Scientist: The target is phosphoglycolate phosphatase from Pseudomonadota, with this sequence: MTAAVLFDLDGTFADTAPDLGRAVNAMRAARGLAPVPLAETRRVTSLGARGLLGVGFGITPEHGDYPAMREEFLRLYEDNLCCDTALFPGMAELVDRLEQRRVLWGIVTNKAERFAKPLLEQLGYARRAACIIGGDTTAHMKPHPAPLLAAAAAMRIEPHSCIYVGDDERDIRAGRAAGMRTVAVRFGYLNGSNPEDWQADQLVSTPLEIEKLI

The starting design is a 70-residue minibinder: SKELRIADKKIKETLKKMEDQFNYIAAKYGVGNDVNVSDEDQAIFDKILSKLEYFTKLYYKLRKEEEAAQ

Structure prediction before any mutation:
Amino acid sequence: MTAAVLFDLDGTFADTAPDLGRAVNAMRAARGLAPVPLAETRRVTSLGARGLLGVGFGITPEHGDYPAMREEFLRLYEDNLCCDTALFPGMAELVDRLEQRRVLWGIVTNKAERFAKPLLEQLGYARRAACIIGGDTTAHMKPHPAPLLAAAAAMRIEPHSCIYVGDDERDIRAGRAAGMRTVAVRFGYLNGSNPEDWQADQLVSTPLEIEKLI
Amino acid sequence: SKELRIADKKIKETLKKMEDQFNYIAAKYGVGNDVNVSDEDQAIFDKILSKLEYFTKLYYKLRKEEEAAQ
């Protein structure tokens, strides 16, 4: 019996790729470089700054300029969190149905709280979520189970009564390690990976398919 | 039951090992998504995570079996 549904944010609850790609392309424009197409930045969006700076500039965390460019990227993103970000099609309806059925829902993301909470406020969902756990809310981030266990504790629900929904293998591993039922989504930022290989309990193509799992 | 208690103990022991590995990685490489952990250190972490997944699954299987027998 399902008491709660927890969602990853980027690539699951909300399509954040356009605003993250814009931040990278603002950095490229400042350097006189042509923009990277959204199709390329979209694929790596779940990897955060590491993926986006990799696609945008070909750099990795070992590069001497990486720390400064990461801070520049995060500042530019923070200034424009929700210009084009919206929930994936069907997600708003799913949330309404969860609430009508008195099933709790929340967000567990590796995105830092300082971005996740204002983004959810701008989308109109922050007060409706039963919890918002960011990548720095607990001592560890996914695939460690700690943020999922913290979410379950905040809601006063045992982990095995929760579903965790995500678009990355780290989500499925974290959910499994937390003792939650796991759902992979096909509509997220897969970067060429095949979610059938992640051994999630369920694999869905639309958000409303999740209602059938409750 | 003795089996359920053993599984719970294994979960707690494995969580401690995972915490220790996280702390080791943080001290060596830094914190966050933007660090490049060596393949060797990543494999150690992945093995610990796989053990945690195993013991967590075992715990709930045993708990379900005990509840059904009541």

How does it sit on the target?

Colleague: All the structures and changes in binding here come from computation, not measurement. The binder uses two helices and the loop between them. The first helix lies against target His140 and His144, while the loop reaches target Arg50, Glu62, Tyr66 and Arg70. The second helix covers target Pro143, Pro145 and Ala177, and pairs charges with target Arg173, Arg176 and Glu158.

Scientist: Where does the binder substitution Glu19 to Thr, in the first helix, stand relative to the start?

Colleague: Far behind in predicted binding. Glu19 only grazes target His140, so its contacts don't explain the drop, and the variant cannot be placed reliably on the target. The start remains the current lead.

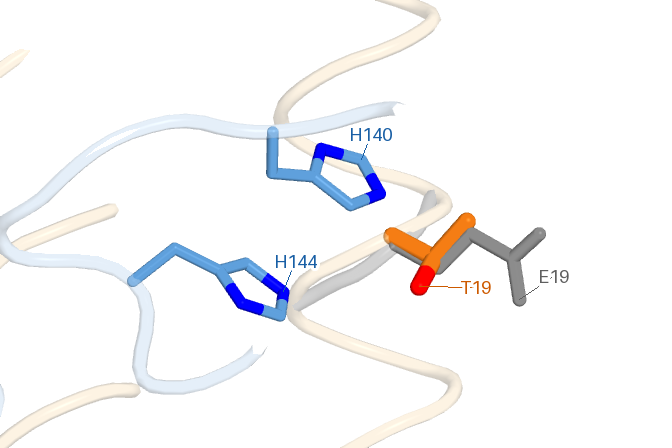
Glu19 to Thr is overlaid on the earlier pose near target His140 and His144, with the old side chain gray, the new one orange and target residues blue. Only one of the repeated predictions is pictured each time, with dashes for its possible hydrogen bonds; a bond that most other predictions lack is treated as absent in the text.

Scientist: How should a variant with Leu52 to Ile, Tyr60 to Leu and Arg63 to Tyr, all in the second helix, be ranked?

Colleague: Far below the current lead, the predictions say. Leu52 rests against target Pro145 and Ala177, Tyr60 against target His160 and Gly179, and Arg63 forms a salt bridge with target Glu158. This step alters branching, replaces a ring and removes a charge all at once. No dependable pose results, and no single substitution can be blamed.

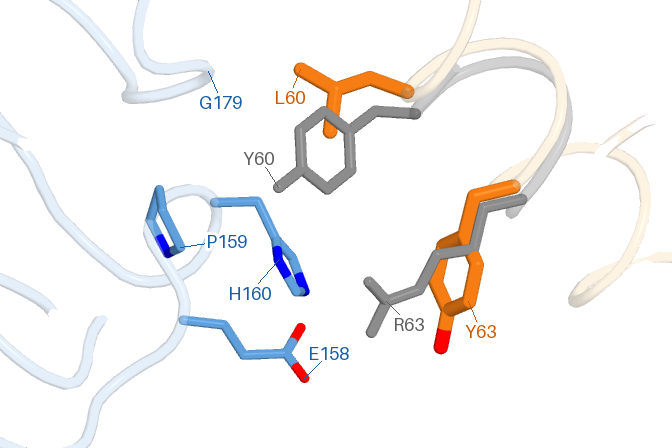
Tyr60 to Leu and Arg63 to Tyr are overlaid on the earlier pose beside target Glu158, His160 and Gly179.

Scientist: Does Phe45 to Tyr, in the same helix, enhance affinity?

Colleague: No, predicted affinity is greatly diminished, and the binding position becomes uncertain. Phe45 sits against target Pro143. Tyrosine adds only a hydroxyl, which suggests that this spot lacks either room or a partner for a polar group.

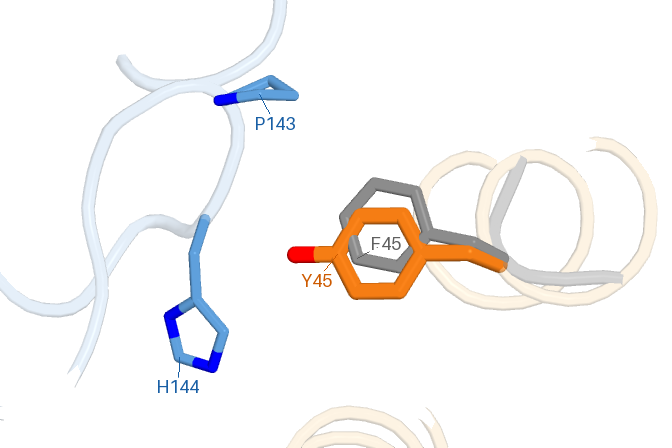
Phe45 to Tyr is overlaid on the earlier pose beside target Pro143 and His144.

Scientist: Do Glu19 to Met, Asp34 to Tyr and Glu53 to Phe together leave affinity intact?

Colleague: No, computed affinity drops sharply, with no trustworthy pose. In the current lead, the loop's Asp34 touches target Tyr66 and pairs with target Arg70, while Glu53 in the second helix pairs with target Arg173 and Arg176. Removing acids that face arginines is a plausible cause, though the change at Glu19 may contribute.

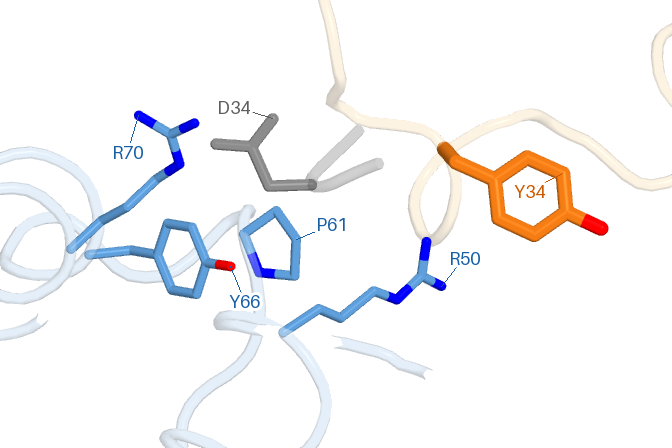
Asp34 to Tyr is overlaid on the earlier pose near target Arg50, Tyr66 and Arg70.

Scientist: Is Asn36 to Tyr, in the loop, a gain-of-affinity substitution?

Colleague: No, it reduces predicted affinity. Asn36 hydrogen-bonds to target Arg50 and Glu62. A compact amide can both donate and accept hydrogen bonds, and a bulky tyrosine probably cannot reproduce that geometry, although the variant's placement is uncertain. The starting design still leads.

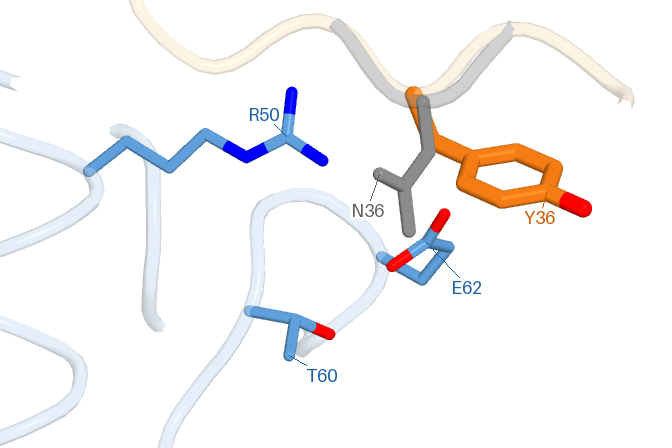
Asn36 to Tyr is overlaid on the earlier pose near target Arg50 and Glu62.

Scientist: Where does Phe22 to Asp, in the first helix, stand against the current lead?

Colleague: Far ahead in predicted binding. Phe22 simply leans on target His140, whereas aspartate keeps that contact and adds a hydrogen bond to it. The histidine seems better served by a polar acceptor than by a hydrophobic ring. This variant becomes the current lead.

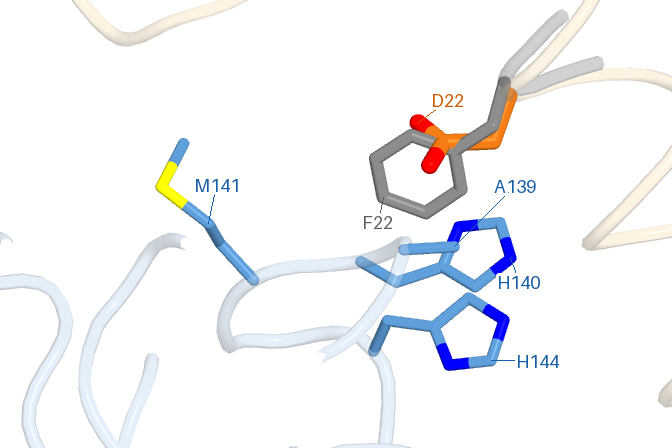
Phe22 to Asp is shown with target Ala139, His140, Met141 and His144.

Scientist: How should Tyr60 to His be ranked against that design?

Colleague: Far below it in modelled binding. Histidine still meets target His160 but loses tyrosine's contact with target Gly179. The longer aromatic side chain is probably needed to span this patch, and Tyr60 stays.

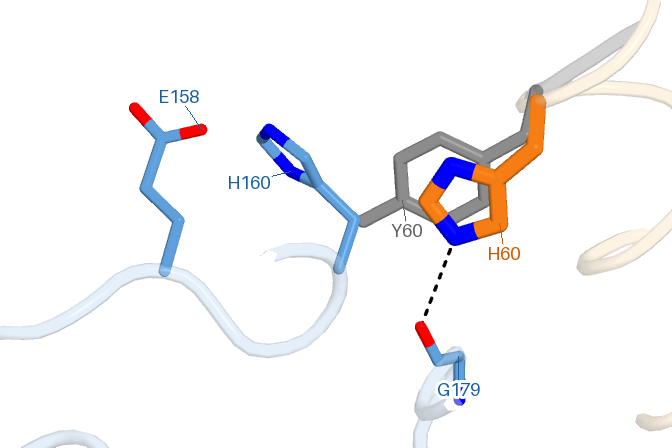
Tyr60 to His is shown with target Glu158, His160 and Gly179.

Scientist: Does Ala26 to Gln, in the first helix, show enhanced affinity over the current lead?

Colleague: Yes, predicted affinity is enhanced. Alanine makes no lasting contact, while glutamine hydrogen-bonds to the backbone of target Ala139. Its length and amide tip appear to reach a partner that a methyl group cannot. Gln26 is carried forward with Asp22.

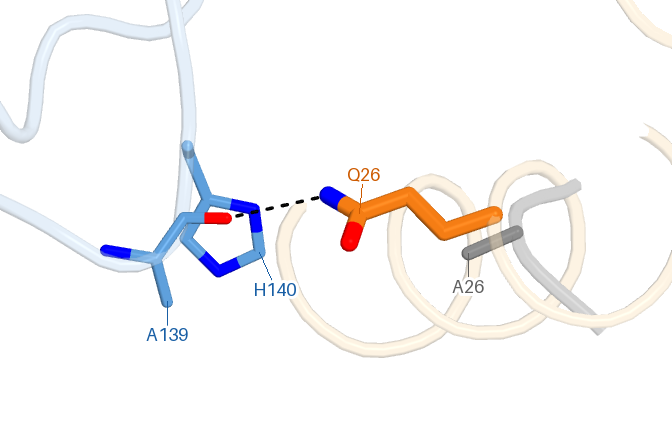
Ala26 to Gln is shown with target Ala139 and His140.

Scientist: Does Leu52 to Phe leave affinity intact?

Colleague: No, computed affinity falls steeply. The ring touches target Pro145 and Ala177 as leucine does, but contacts shift elsewhere. Binder Phe45 leaves target Pro143, binder Tyr60 leaves target Gly179, and binder Met18 gains target Pro145. Binder Asn33 trades its backbone hydrogen bond with target Arg50 for hydrogen bonds to target Asn110 and Arg170. The extra bulk seems to unseat the binder, and Leu52 is kept.

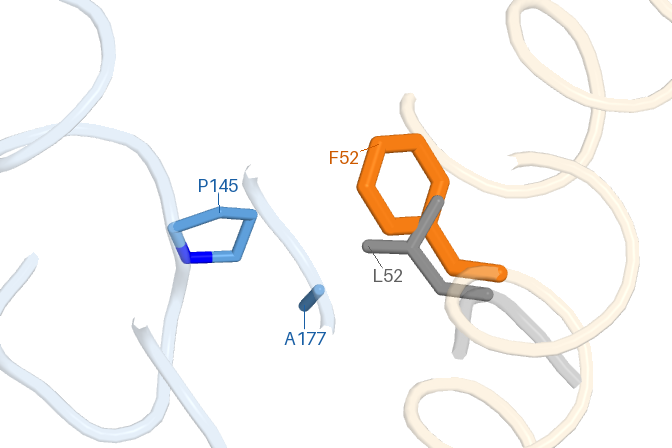
Leu52 to Phe is shown with target Pro145 and Ala177.

Scientist: Is there a gain in affinity from combining Gly32 to Arg, Leu52 to Asp and Glu53 to Lys?

Colleague: No, predicted affinity is much reduced, and no clear pose emerges. In the current lead's arrangement, Asp52 would put a charge against nonpolar target Pro145 and Ala177, and Lys53 would face the like charges of target Arg173 and Arg176. Gly32 only brushes target Met141, but replacing it could restrict the binder's loop. Any of these might contribute.

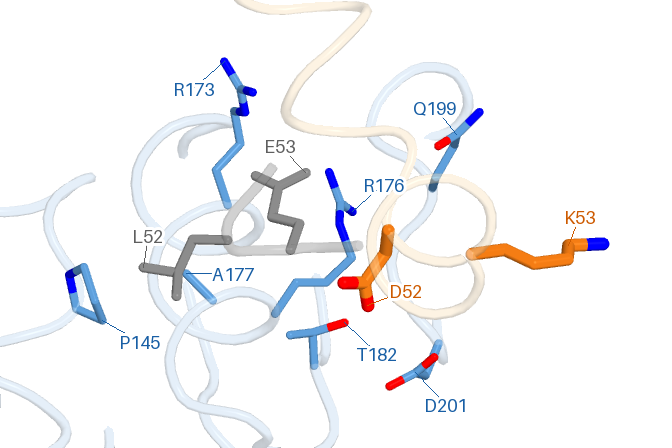
Glu53 to Lys and Leu52 to Asp are overlaid on the earlier pose near target Pro145, Arg173, Arg176 and Ala177.

Scientist: Where does Val35 to Asp, in the loop, stand relative to the current lead?

Colleague: Far behind, by prediction. Val35 hydrogen-bonds through its backbone to target Arg50, while aspartate lies against that arginine and forms a salt bridge instead. Binder Met18 gains contact with target Pro145, but binder Asn33 loses its backbone bond to target Arg50, and binder Asp34 loses its hydrogen bond and packing with target Tyr66. The new charge pair apparently costs the loop its wider fit.

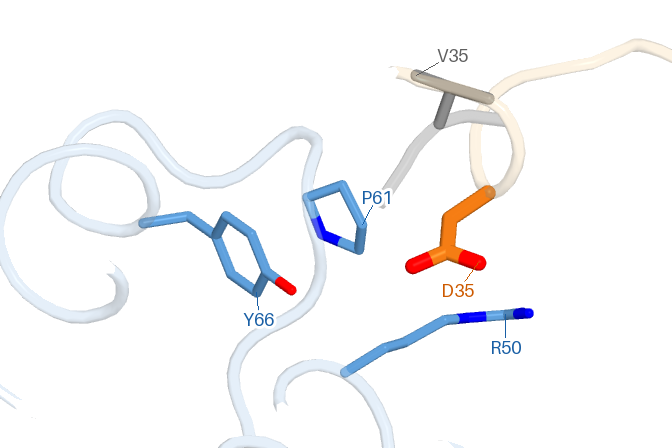
Val35 to Asp is shown with target Arg50, Pro61 and Tyr66.

Scientist: How should a step with Met18 to Leu, Glu19 to Thr and Asn23 to Leu, all in the first helix, be ranked?

Colleague: Above the current lead in predicted binding, so all three are carried forward. Leu18 keeps methionine's contact with target His144. Thr19 stays against target His140 and adds a hydrogen bond to target His144, and Leu23 settles onto that same His140, which asparagine hardly reaches. Binder Asp46 also gains a backbone hydrogen bond to target Arg173.

The helix seems to fit the histidines more closely, but no one substitution can take the credit. Glu19 to Thr alone fares far worse in the starting design, so its effect apparently depends on its neighbours.

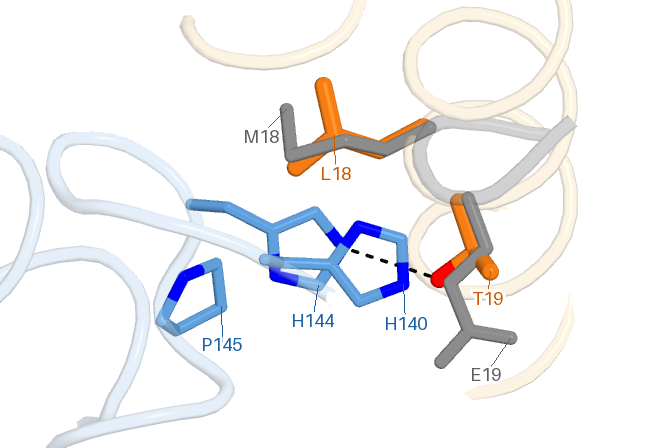
Glu19 to Thr and Met18 to Leu are shown with target His140, His144 and Pro145.

Scientist: Does Glu53 to Phe on its own leave the new lead's affinity intact?

Colleague: No, predicted affinity drops heavily, and the binder has no well-defined placement. Glu53 lies against target Arg173, Arg176 and Ala177 and forms salt bridges with the arginines. A neutral ring cannot form those, which likely accounts for at least part of the loss.

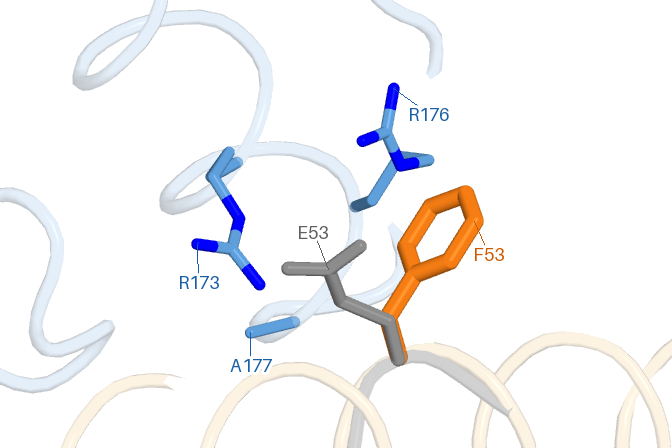
Glu53 to Phe is overlaid on the earlier pose beside target Arg173, Arg176 and Ala177.

Scientist: Is Arg63 to Lys a gain-of-affinity substitution?

Colleague: No, computed affinity is about unchanged. Arginine's salt bridge to target Glu158 disappears, and lysine finds no stable contact, so that bridge seems to contribute little. The current lead keeps Arg63.

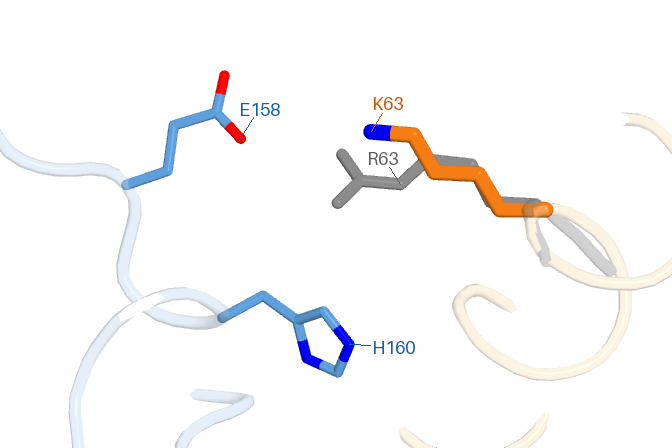
Arg63 to Lys is shown with target Glu158 and His160.

Scientist: Where does a variant with Asp22 to Tyr, Val35 to Tyr and Glu53 to Asp stand?

Colleague: Far behind the current lead in modelled binding, without a reliable pose. Tyr22 replaces the acid that hydrogen-bonds to target His140, and Tyr35 adds bulk where the binder's backbone meets target Arg50. Asp53 keeps its charge but may be too short for target Arg173 and Arg176. This step cannot separate those effects.

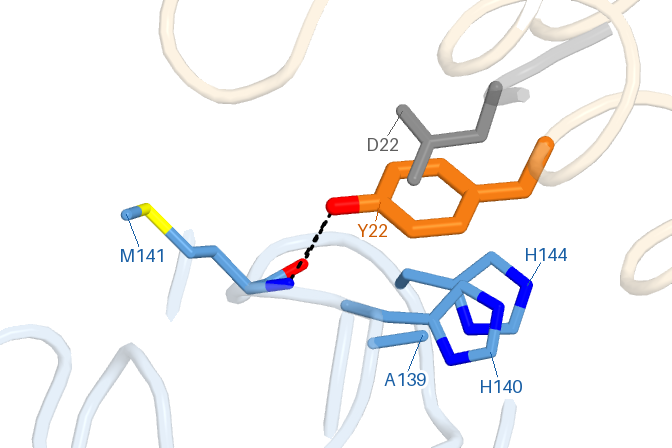
Asp22 to Tyr is shown with target Ala139, His140, Met141 and His144.

Scientist: How should Leu23 to Asp be ranked?

Colleague: About level with the current lead in predicted binding. Leucine rests on target His140 and aspartate only skims it, suggesting that this packing is dispensable. Leu23 stays.

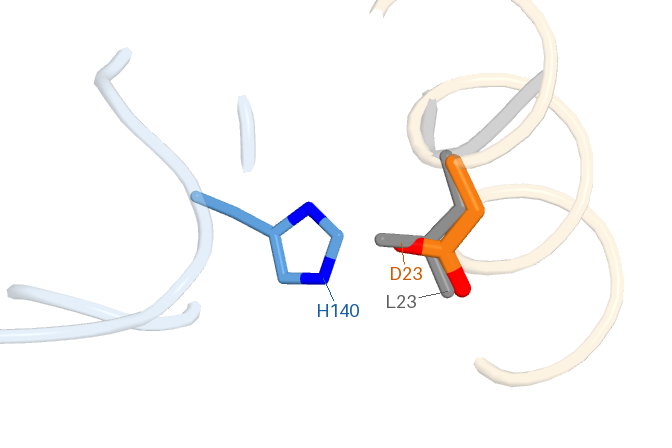
Leu23 to Asp is shown with target His140.

Scientist: Does Leu15 to Val, in the first helix, enhance affinity?

Colleague: No, expected affinity is greatly diminished. In the current lead, Leu15 reaches target Pro145, whereas valine makes no persistent contact. Binder Val35 also loses its backbone hydrogen bond to target Arg50. Both side chains are hydrophobic, so leucine's reach is probably what matters.

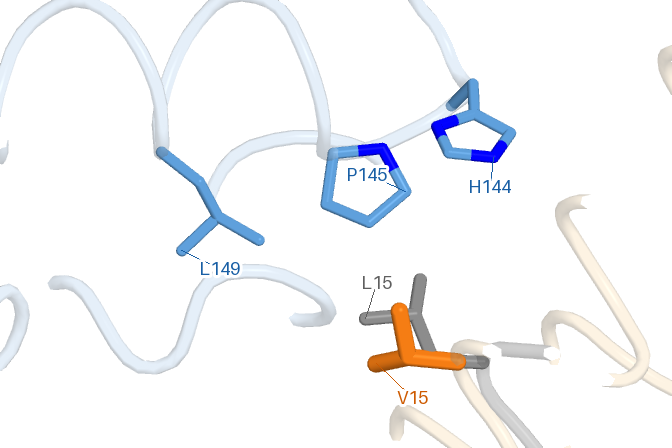
Leu15 to Val is shown with target His144, Pro145 and Leu149.

Scientist: Which design ranks best overall?

Colleague: The one carrying Met18 to Leu, Glu19 to Thr, Phe22 to Asp, Asn23 to Leu and Ala26 to Gln. It is predicted to bind far better than the start, with a confidently modelled interface. Its sequence is: SKELRIADKKIKETLKKLTDQDLYIQAKYGVGNDVNVSDEDQAIFDKILSKLEYFTKLYYKLRKEEEAAQ

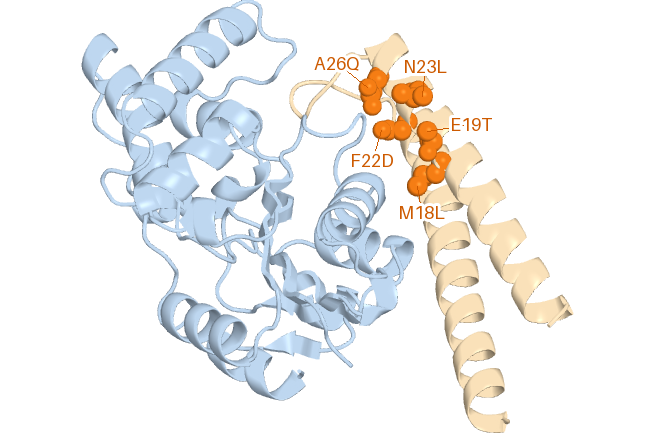
The whole final complex is shown with the target pale blue, the binder pale orange and the side chains that differ from the start as orange spheres.

Scientist: What does this target want from a binder?

Colleague: The predictions favor hydrogen-bonding partners along the target loop from Ala139 to His144. The clearest cases are a small acid at binder position 22 and a long amide at 26, while Leu18, Thr19 and Leu23 are supported only as a group.

Around target Pro143, Pro145 and Ala177, they favor closely sized nonpolar side chains: binder Leu15, Phe45 and Leu52. Shortening the first, adding a hydroxyl to the second or enlarging the third is costly, as is swapping binder Tyr60 for histidine beside target His160 and Gly179.

They also favor binder Glu53 facing target Arg173 and Arg176, and a loop that keeps binder Val35 and Asn36 beside target Arg50. Binder positions 23 and 63 show some freedom. The changes to avoid, by these predictions, are removing the acid at binder position 53, resizing the packed side chains, and gaining a salt bridge at the expense of the loop's hydrogen bonds.